# A nanobody against a bacterial CdiI immunity protein

An aspartate in a helix near the N terminus marks this site on a bacterial CdiI immunity protein domain-containing protein. Other acidic residues surround it, and methionines, valine and leucine form a nonpolar surface alongside. Each effect reported here rests on how a predicted interface is rated, so structures and outcomes are computed, not measured.

Target sequence: MVLEDLIEMLESTDSNTVVKNGFNHPHSYRGFYRDLAFEPARNVRVEDMLADARSALGETFEGWKGGDYTMGRYTECWLSIEGESSGEILGRLLVTYMLGDVA

Starting nanobody: EVQLAESGGGLVEPGGSLRLSCAASGRNFKSLFMGWGRQAPGKQRELVATIFLHGSLSYVDSVKGRFTISRDNAKNTVYLQMNSLKPEDTAVYYCNAFATVGDSPGTASWGQGTQVTVSS

The two are predicted to dock like this:
């Protein structure tokens, strides 16, 4: 899921909806510094996730080993895995949650 | 709003191939995030593949390099090409859609499911 898809999904959703397994804190993805990553977060509002996603658009982040990387509309989004330089594609997690698959 | 109809499931030998189809009804097909989930007996449903609005794709790791999701906007249809099938791929496969516009934006739909069985 690219950043534009993520923003459009969150904009289409009720801003007061609480997502049990969401995200916060945008940064450069450690697995590929040109990509955007977010930290896992529990019980976050759509409004707060949308604010974090929007704040990353056009923003420049320092990579884990240095360098500056500017995020755009078509930047791929990831969810960081704790203690890893890898992650999951963020959109898969959010689509699962928004599809109501977790009762 | 959106109605989903899956087809193409069946029984296949290990190493075989199947192509699943999902026909979507509705005005806003191009504004749907679409994908496939599966549920094996005694397991939770998992997302398998998703196709987003701006051309990015997502796959669960266990199917990468074997499965391919695609869409045909002219036919309002999403496909899952499943190659090199394994017994572990045995499940009911469900089409899904997430609407970003229309009468009920921010909502999701699931199809009725199609059985895929991989057995020697």
């Amino acid at each position: 899921m690219v950043l534009e898809d993520l923003i459009e999904m969150l904009e289409s959703t009720d801003s007061n909806t609480v997502v049990k397994n969401g995200f916060n804190h945008p940064h450069s993805y450690r697995g590929f510094y040109r990509d955007l990553a977010f930290e896992p977060a529990r019980n976050v509002r759509v409004e707060d996730m949308l604010a974090d996603a929007r704040s990353a658009l056009g923003e420049t982040f320092e990579g884990w080993k240095g360098g500056d990387y500017t995020m755009g509309r078509y930047t791929e989004c990831w969810l960081s895995i704790e203690g890893e330089s890898s992650g999951e594609i963020l959109g898969r997690l959010l689509v699962t949650y928004m599809l109501g698959d977790v009762a | 709003e959106v109605q989903l109809a899956e087809s193409g499931g069946g029984l296949v030998e290990p190493g075989g191939s199947l192509r699943l189809s999902c026909a979507a009804s509705g005005r806003n097909f191009k504004s749907l995030f679409m994908g496939w989930g599966r549920q094996a007996p005694g397991k939770q449903r998992e997302l398998v593949a998703t196709i987003f609005l701006h051309g990015s794709l997502s796959y669960v790791d266990s199917v990468k390099g074997r499965f391919t999701i695609s869409r045909d906007n002219a036919k309002n249809t999403v496909y899952l090409q499943m190659n090199s099938l394994k017994p572990e791929d045995t499940a009911v496969y469900y089409c899904n859609a997430f609407a970003t516009v229309g009468d009920s934006p921010g909502t999701a739909s699931w199809g009725q499911g199609t059985q895929v069985t991989v057995s020697s």

Numbering is sequential along each chain, with no antibody scheme. Replacements are always in the binder. Initially, its CDR2 loop meets target Asp5, while its Phe33, Leu47, Phe52, Phe98 and Trp110 cover the nonpolar surface.

## 1. His54 to Lys, Phe98 to Ile, Pro105 to Leu

As a result of these replacements, predicted affinity falls sharply. In the starting design, His54 lies against target Val2, Glu4, Asp5 and Tyr74, Phe98 covers target Met9 and Met98, and Pro105 grazes target Ser12. The candidate has no reliable pose, so its contacts cannot single out a cause.

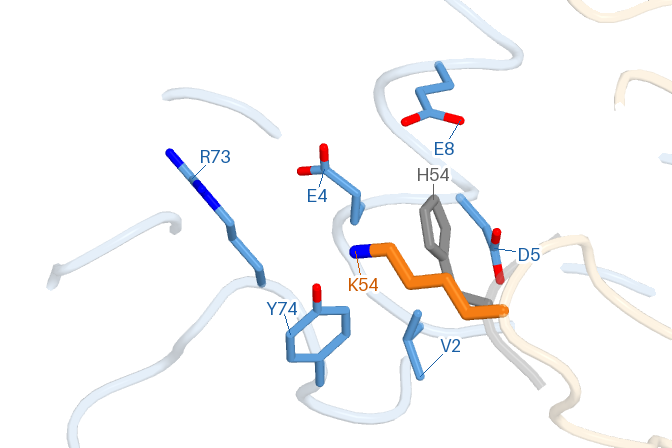
His54 to Lys, overlaid on the earlier pose near target Glu4, Asp5 and Tyr74, with the old side chain gray, the new one orange and target residues blue. Here and below, any dashes link polar atoms that lie close in one sampled model; the discussion ignores those that don't recur across predictions.

## 2. Ser58 to Phe

The predicted effect on binding, judged against the best design so far, is neutral. This CDR2 serine only brushes target Arg92, whereas the ring rests on target Gly91. The added contact brings no clear benefit, and serine stays.

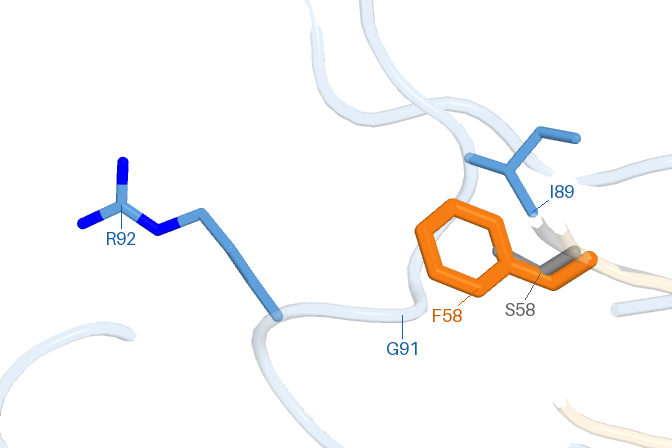
Ser58 to Phe beside target Ile89, Gly91 and Arg92.

## 3. Tyr59 to Arg, Pro105 to Glu, Ser109 to Gly

Benchmarked against the best design so far, this candidate ranks far lower for predicted binding. Tyr59 and Pro105 originally skim target Arg92 and Ser12 respectively, and Ser109 has no lasting contact. No dependable pose emerges. Arginine near Arg92 or glutamate near an acidic surface could be repelled, but neither is tested alone.

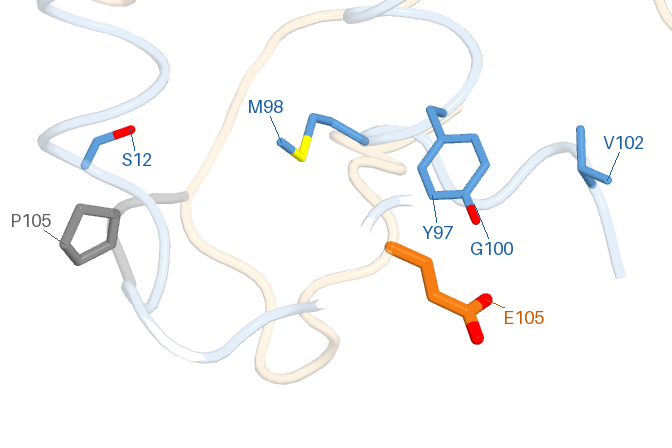
Pro105 to Glu, overlaid on the earlier pose near target Ser12 and Met98.

## 4. Phe33 to Asp

With this single replacement, predicted affinity drops steeply. The CDR1 ring lies against target Asp5 and Met9, and the aspartate version cannot be placed with confidence. It probably both uncovers the methionine and brings negative charge too near Asp5.

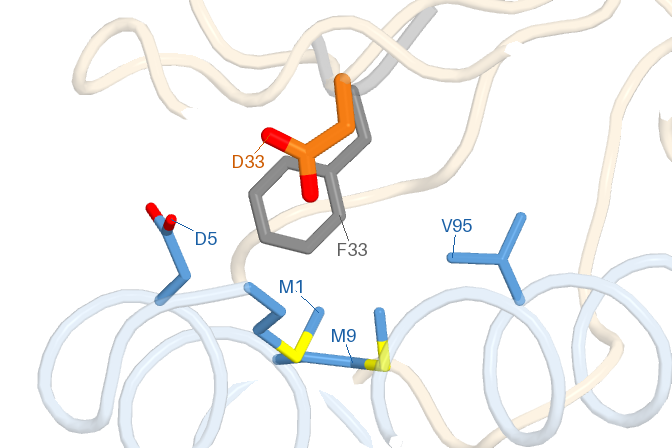
Phe33 to Asp, overlaid on the earlier pose near target Asp5, Met9 and Val95.

## 5. Phe52 to Leu, Ser56 to Ile, Pro105 to Val

The effect on modelled binding is a large reduction. Phe52 normally spans target Met1, Gly91 and Val95, Ser56 hydrogen-bonds to the Met1 backbone, and Pro105 is peripheral. The candidate's pose is uncertain. Losing the ring or the hydroxyl could be responsible.

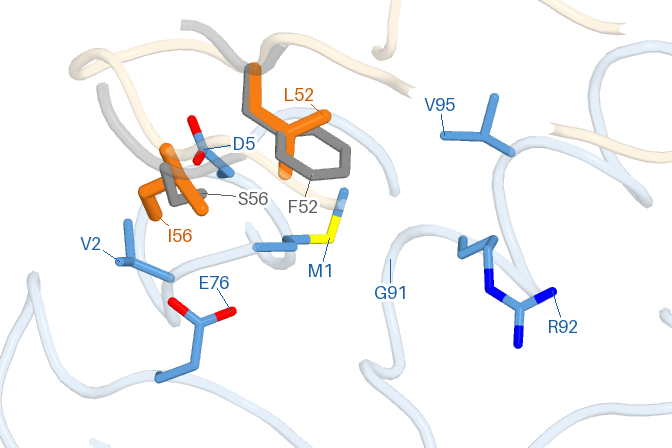
Phe52 to Leu and Ser56 to Ile, overlaid on the earlier pose near target Met1, Asp5 and Val95.

## 6. Tyr59 to Ile

This candidate ranks about level with the best design so far for predicted binding. Tyrosine's faint contact with target Arg92 disappears and isoleucine makes no stable one, suggesting that the ring contributes little here. The starting design is retained.

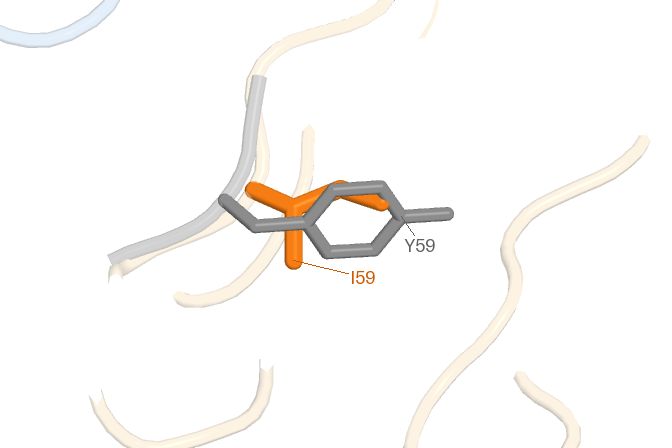
Tyr59 to Ile, with no target residue close enough to draw.

## 7. Pro105 to Leu

As a result of this replacement, predicted affinity rises sharply. Where proline only grazes target Ser12, the CDR3 leucine reaches the target loop at Thr13 and Asp14. Its longer side chain probably buries more surface at this edge.

Other contacts adjust. Binder Phe33 leaves Asp5 and gains Val95 and Leu99, and Phe52 gains Met9, while Phe98 loses Met9 and Ser56 loses its hydrogen bond to Met1. Leu105 is carried forward. It is also present in candidate 1, which points to the replacements at 54 or 98 as the trouble there.

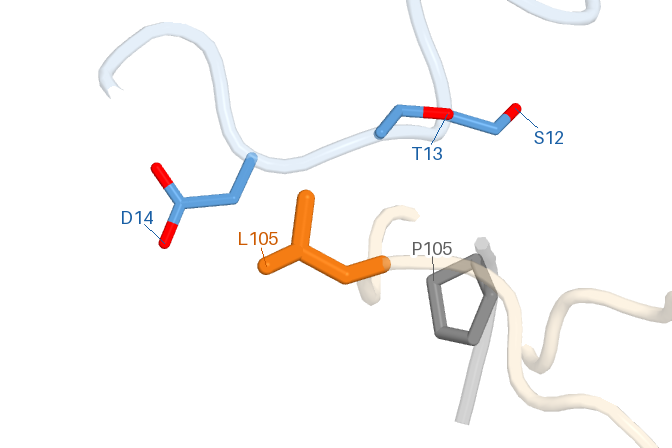
Pro105 to Leu beside target Ser12, Thr13 and Asp14.

## 8. Ser58 to Leu, Thr107 to Glu

The predicted effect on binding, judged against the best design so far, is an improvement. Leu58 settles on target Gly91 in place of serine's glancing contact with Arg92, and the binder's Gly55 backbone gains a hydrogen bond to target Asp5. Neither residue at 107 holds a contact. Phenylalanine also reaches Gly91 in candidate 2 without benefit, so that contact alone may not explain the gain. Both replacements are kept.

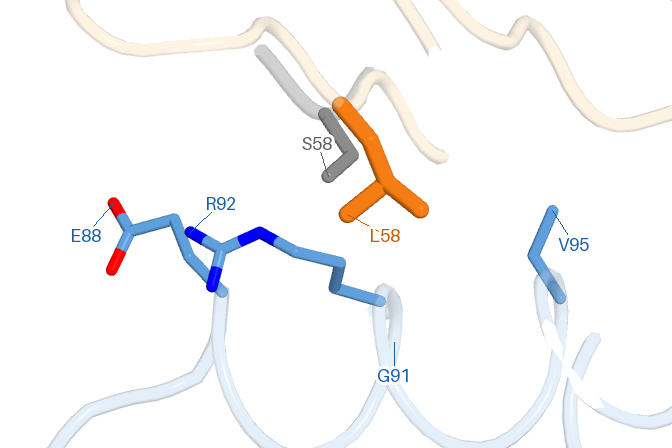
Ser58 to Leu beside target Gly91, Arg92 and Val95.

## 9. Leu32 to Ile, Leu53 to Arg, Leu57 to Ile

This candidate ranks above the best design so far for predicted binding. Ile32 keeps leucine's contact with target Glu8 and adds Met9. Leu53 is by now only loosely near target Asp5 and Glu8, whereas Arg53 forms a salt bridge with Glu8 and a backbone hydrogen bond to Asp5. Position 57 stays out of contact. A positive charge plausibly suits this acidic helix, though the credit cannot be divided. All three are carried forward.

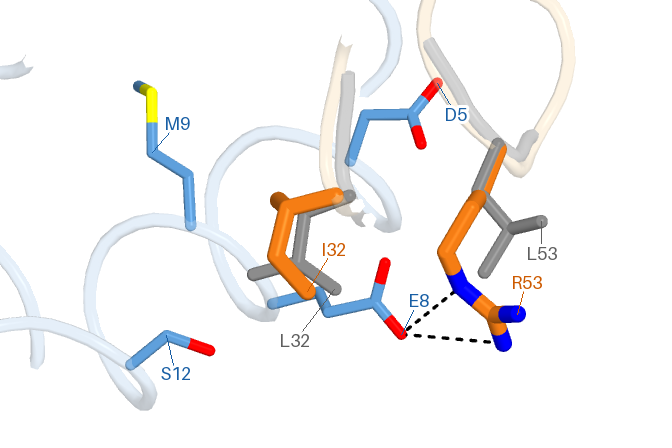
Leu32 to Ile and Leu53 to Arg beside target Asp5, Glu8 and Met9.

## 10. Phe52 to Val, Gly106 to Glu

With this pair, predicted affinity decreases greatly. Phe52 bridges target Met1, Asp5, Met9 and Val95, and Gly106 shares a backbone-to-backbone hydrogen bond with target Ser12. No credible pose remains. Valine may be too short to fill the ring's space, and glutamate may crowd the close backbone approach.

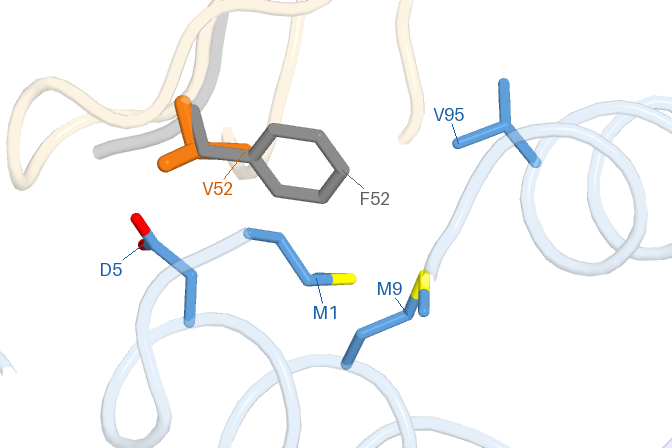
Phe52 to Val, overlaid on the earlier pose near target Met1, Asp5, Met9 and Val95.

## 11. Ile32 to Phe

The effect on modelled binding is a large reduction. The ring keeps target Glu8 and Met9 and adds Ser12, but the binder loses the Arg45 salt bridge to Asp101, the Leu47 contact with Leu99 and the Arg53 backbone bond to Asp5. Extra bulk seems to disturb the fit across the interface, and Ile32 stays.

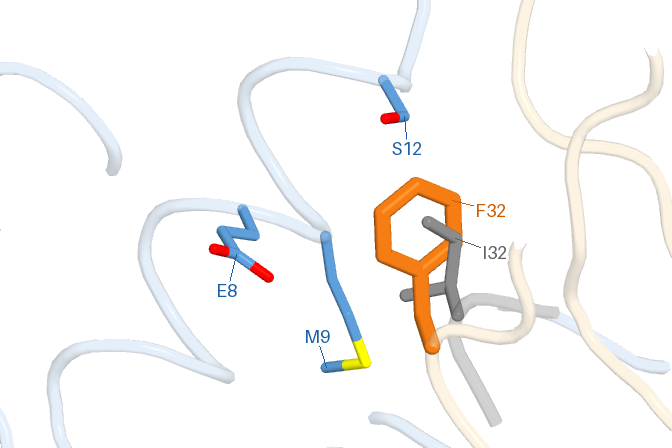
Ile32 to Phe beside target Glu8, Met9 and Ser12.

## 12. Thr50 to Met, Ser56 to Trp, Phe98 to His

Against the best design so far, this candidate ranks far lower for predicted binding. Before the change, Thr50 touches target Val95, Phe98 covers target Met98, and Ser56 hydrogen-bonds to target Asp5 and the Val2 backbone. Afterwards the pose is unresolved. Tryptophan seems a poor fit for serine's small polar niche, although the other replacements may contribute.

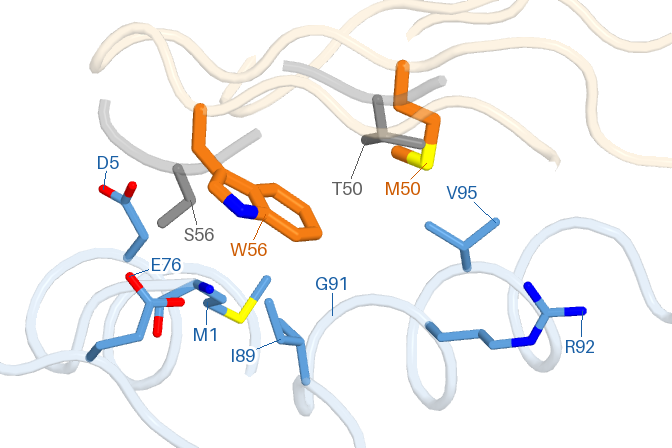
Ser56 to Trp and Thr50 to Met near target Met1, Asp5 and Val95.

## 13. Ile32 to Val, Phe33 to Ile

As a result of these replacements, predicted affinity decreases. Val32 preserves the contacts with target Glu8 and Met9. Ile33 retains only Met9, giving up the ring's reach to Val95, Met98 and Leu99, and binder Asn96 and Trp110 also lose Leu99. A new salt bridge from binder Lys64 to target Glu88 does not compensate. The smaller residue at 33 is the likelier cause.

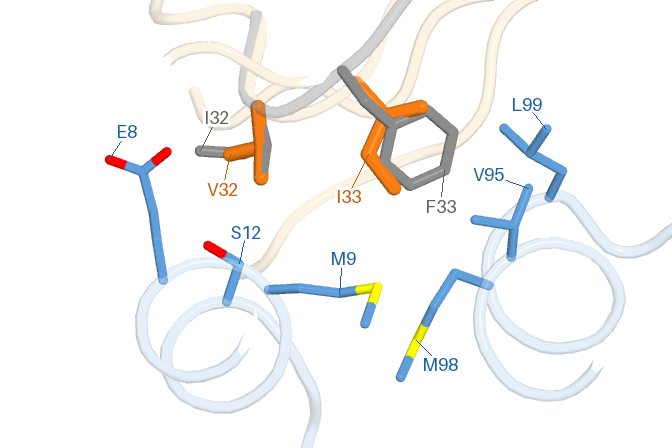
Phe33 to Ile and Ile32 to Val near target Met9, Val95, Met98 and Leu99.

## 14. Arg53 to Ile, His54 to Arg, Phe98 to Leu

The predicted effect on binding is a steep reduction. Ile53 loses arginine's salt bridge to target Glu8 and backbone bond to Asp5. Arg54 trades histidine's hydrogen bond to Glu8 for salt bridges with Glu4 and Glu8, and Leu98 still touches target Met98. Elsewhere, binder Leu47 and Thr50 lose Leu99 and Val95, and binder Asp61 nears the like-charged Glu88. New salt bridges apparently cannot offset these disturbances.

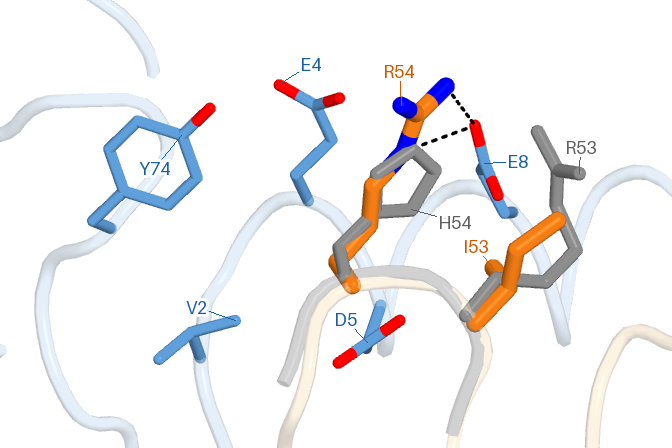
His54 to Arg and Arg53 to Ile beside target Glu4, Asp5 and Glu8.

## 15. Thr50 to Ile, His54 to Asn, Ser56 to Ile

This candidate ranks well below the best design so far for predicted binding. Ile50 still meets target Val95, but the hydrogen bonds from positions 54 and 56 to target Val2, Asp5 and Glu8 vanish. Asn54 instead touches Met9, and Ile56 merely rests on Asp5. The pose shifts, and binder Ile32 and Phe33 lose Met9, suggesting that the polar network helps position the nanobody.

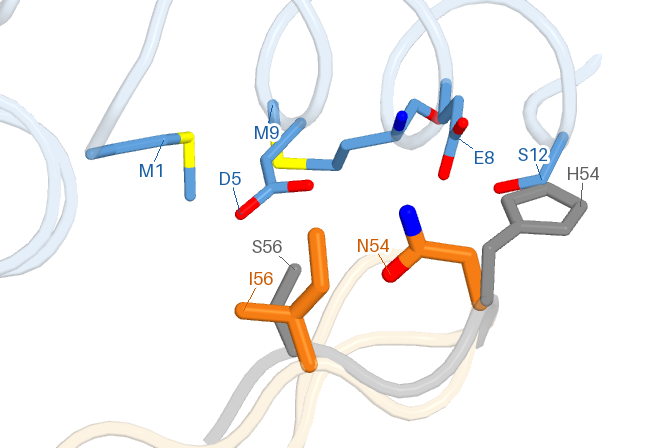
His54 to Asn and Ser56 to Ile near target Asp5, Glu8 and Met9, with the old binder overlaid on the new pose.

## 16. Leu58 to Tyr, Tyr59 to Glu, Gly106 to Asp

With these replacements, predicted affinity falls sharply. Position 58 moves from target Gly91 to Arg92, and Glu59 lacks the backbone hydrogen bond that Tyr59 now makes to Arg92. Asp106 forfeits glycine's bond to target Ser12 and sits near Glu8, where repulsion is likely. Binder Phe52 and Arg53 also lose their contacts with Asp5. The share of each replacement is unknown.

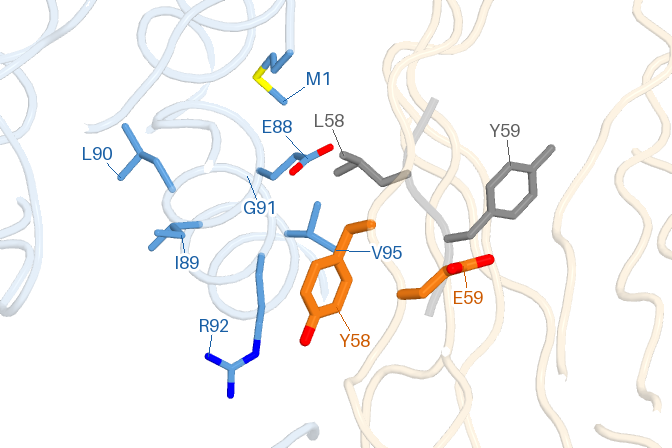
Leu58 to Tyr and Tyr59 to Glu near target Gly91 and Arg92.

## 17. Phe98 to Tyr

The effect on modelled binding, judged against the best design so far, is neutral. The ring stays on target Met98, and its hydroxyl can now hydrogen-bond to target Thr13. That bond may only repay the cost of displacing water. Phenylalanine is retained.

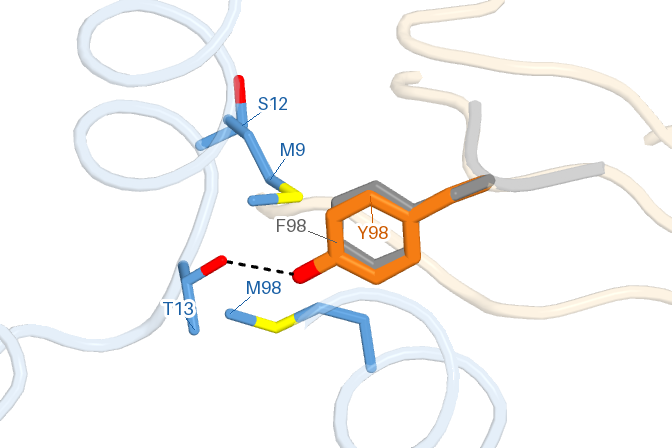
Phe98 to Tyr beside target Thr13 and Met98.

## The resulting design

Candidate 9 is the best overall, with a confidently modelled interface and far better predicted binding than the start. It carries Ile32, Arg53, Ile57, Leu58, Leu105 and Glu107.

Final sequence: EVQLAESGGGLVEPGGSLRLSCAASGRNFKSIFMGWGRQAPGKQRELVATIFRHGSILYVDSVKGRFTISRDNAKNTVYLQMNSLKPEDTAVYYCNAFATVGDSLGEASWGQGTQVTVSS

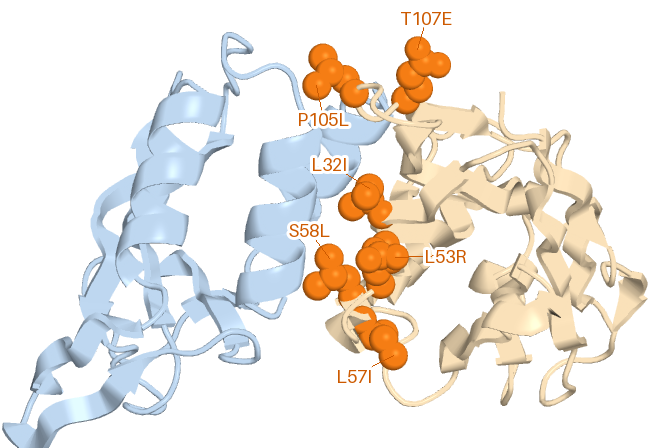
The final complex, with the target pale blue, the binder pale orange and side chains that differ from the start as orange spheres.

## What this target wants

The predictions favor broad nonpolar cover over target Met9, Val95, Met98 and Leu99. Binder Phe33 and Phe52 supply it, supported by Leu47, Trp110 and Phe or Tyr at 98. Leucine at 105, reaching target Thr13 and Asp14, is the only gain traced to a single replacement.

Around target Asp5 and Glu8, the favored arrangement is a polar CDR2, with a positive Arg53, hydrogen-bonding His54 and small Gly55 and Ser56. At the edges, binder Gly106 meets the Ser12 backbone, and binder Arg45 and Asp61 pair with target Asp101 and Arg92.

The predictions argue against aspartate at 33 and an aromatic ring at 32. With less certainty, because these changes come in combinations, they also disfavor smaller side chains at 33 or 52, replacing His54, larger nonpolar residues at 56 and acidic ones at 106.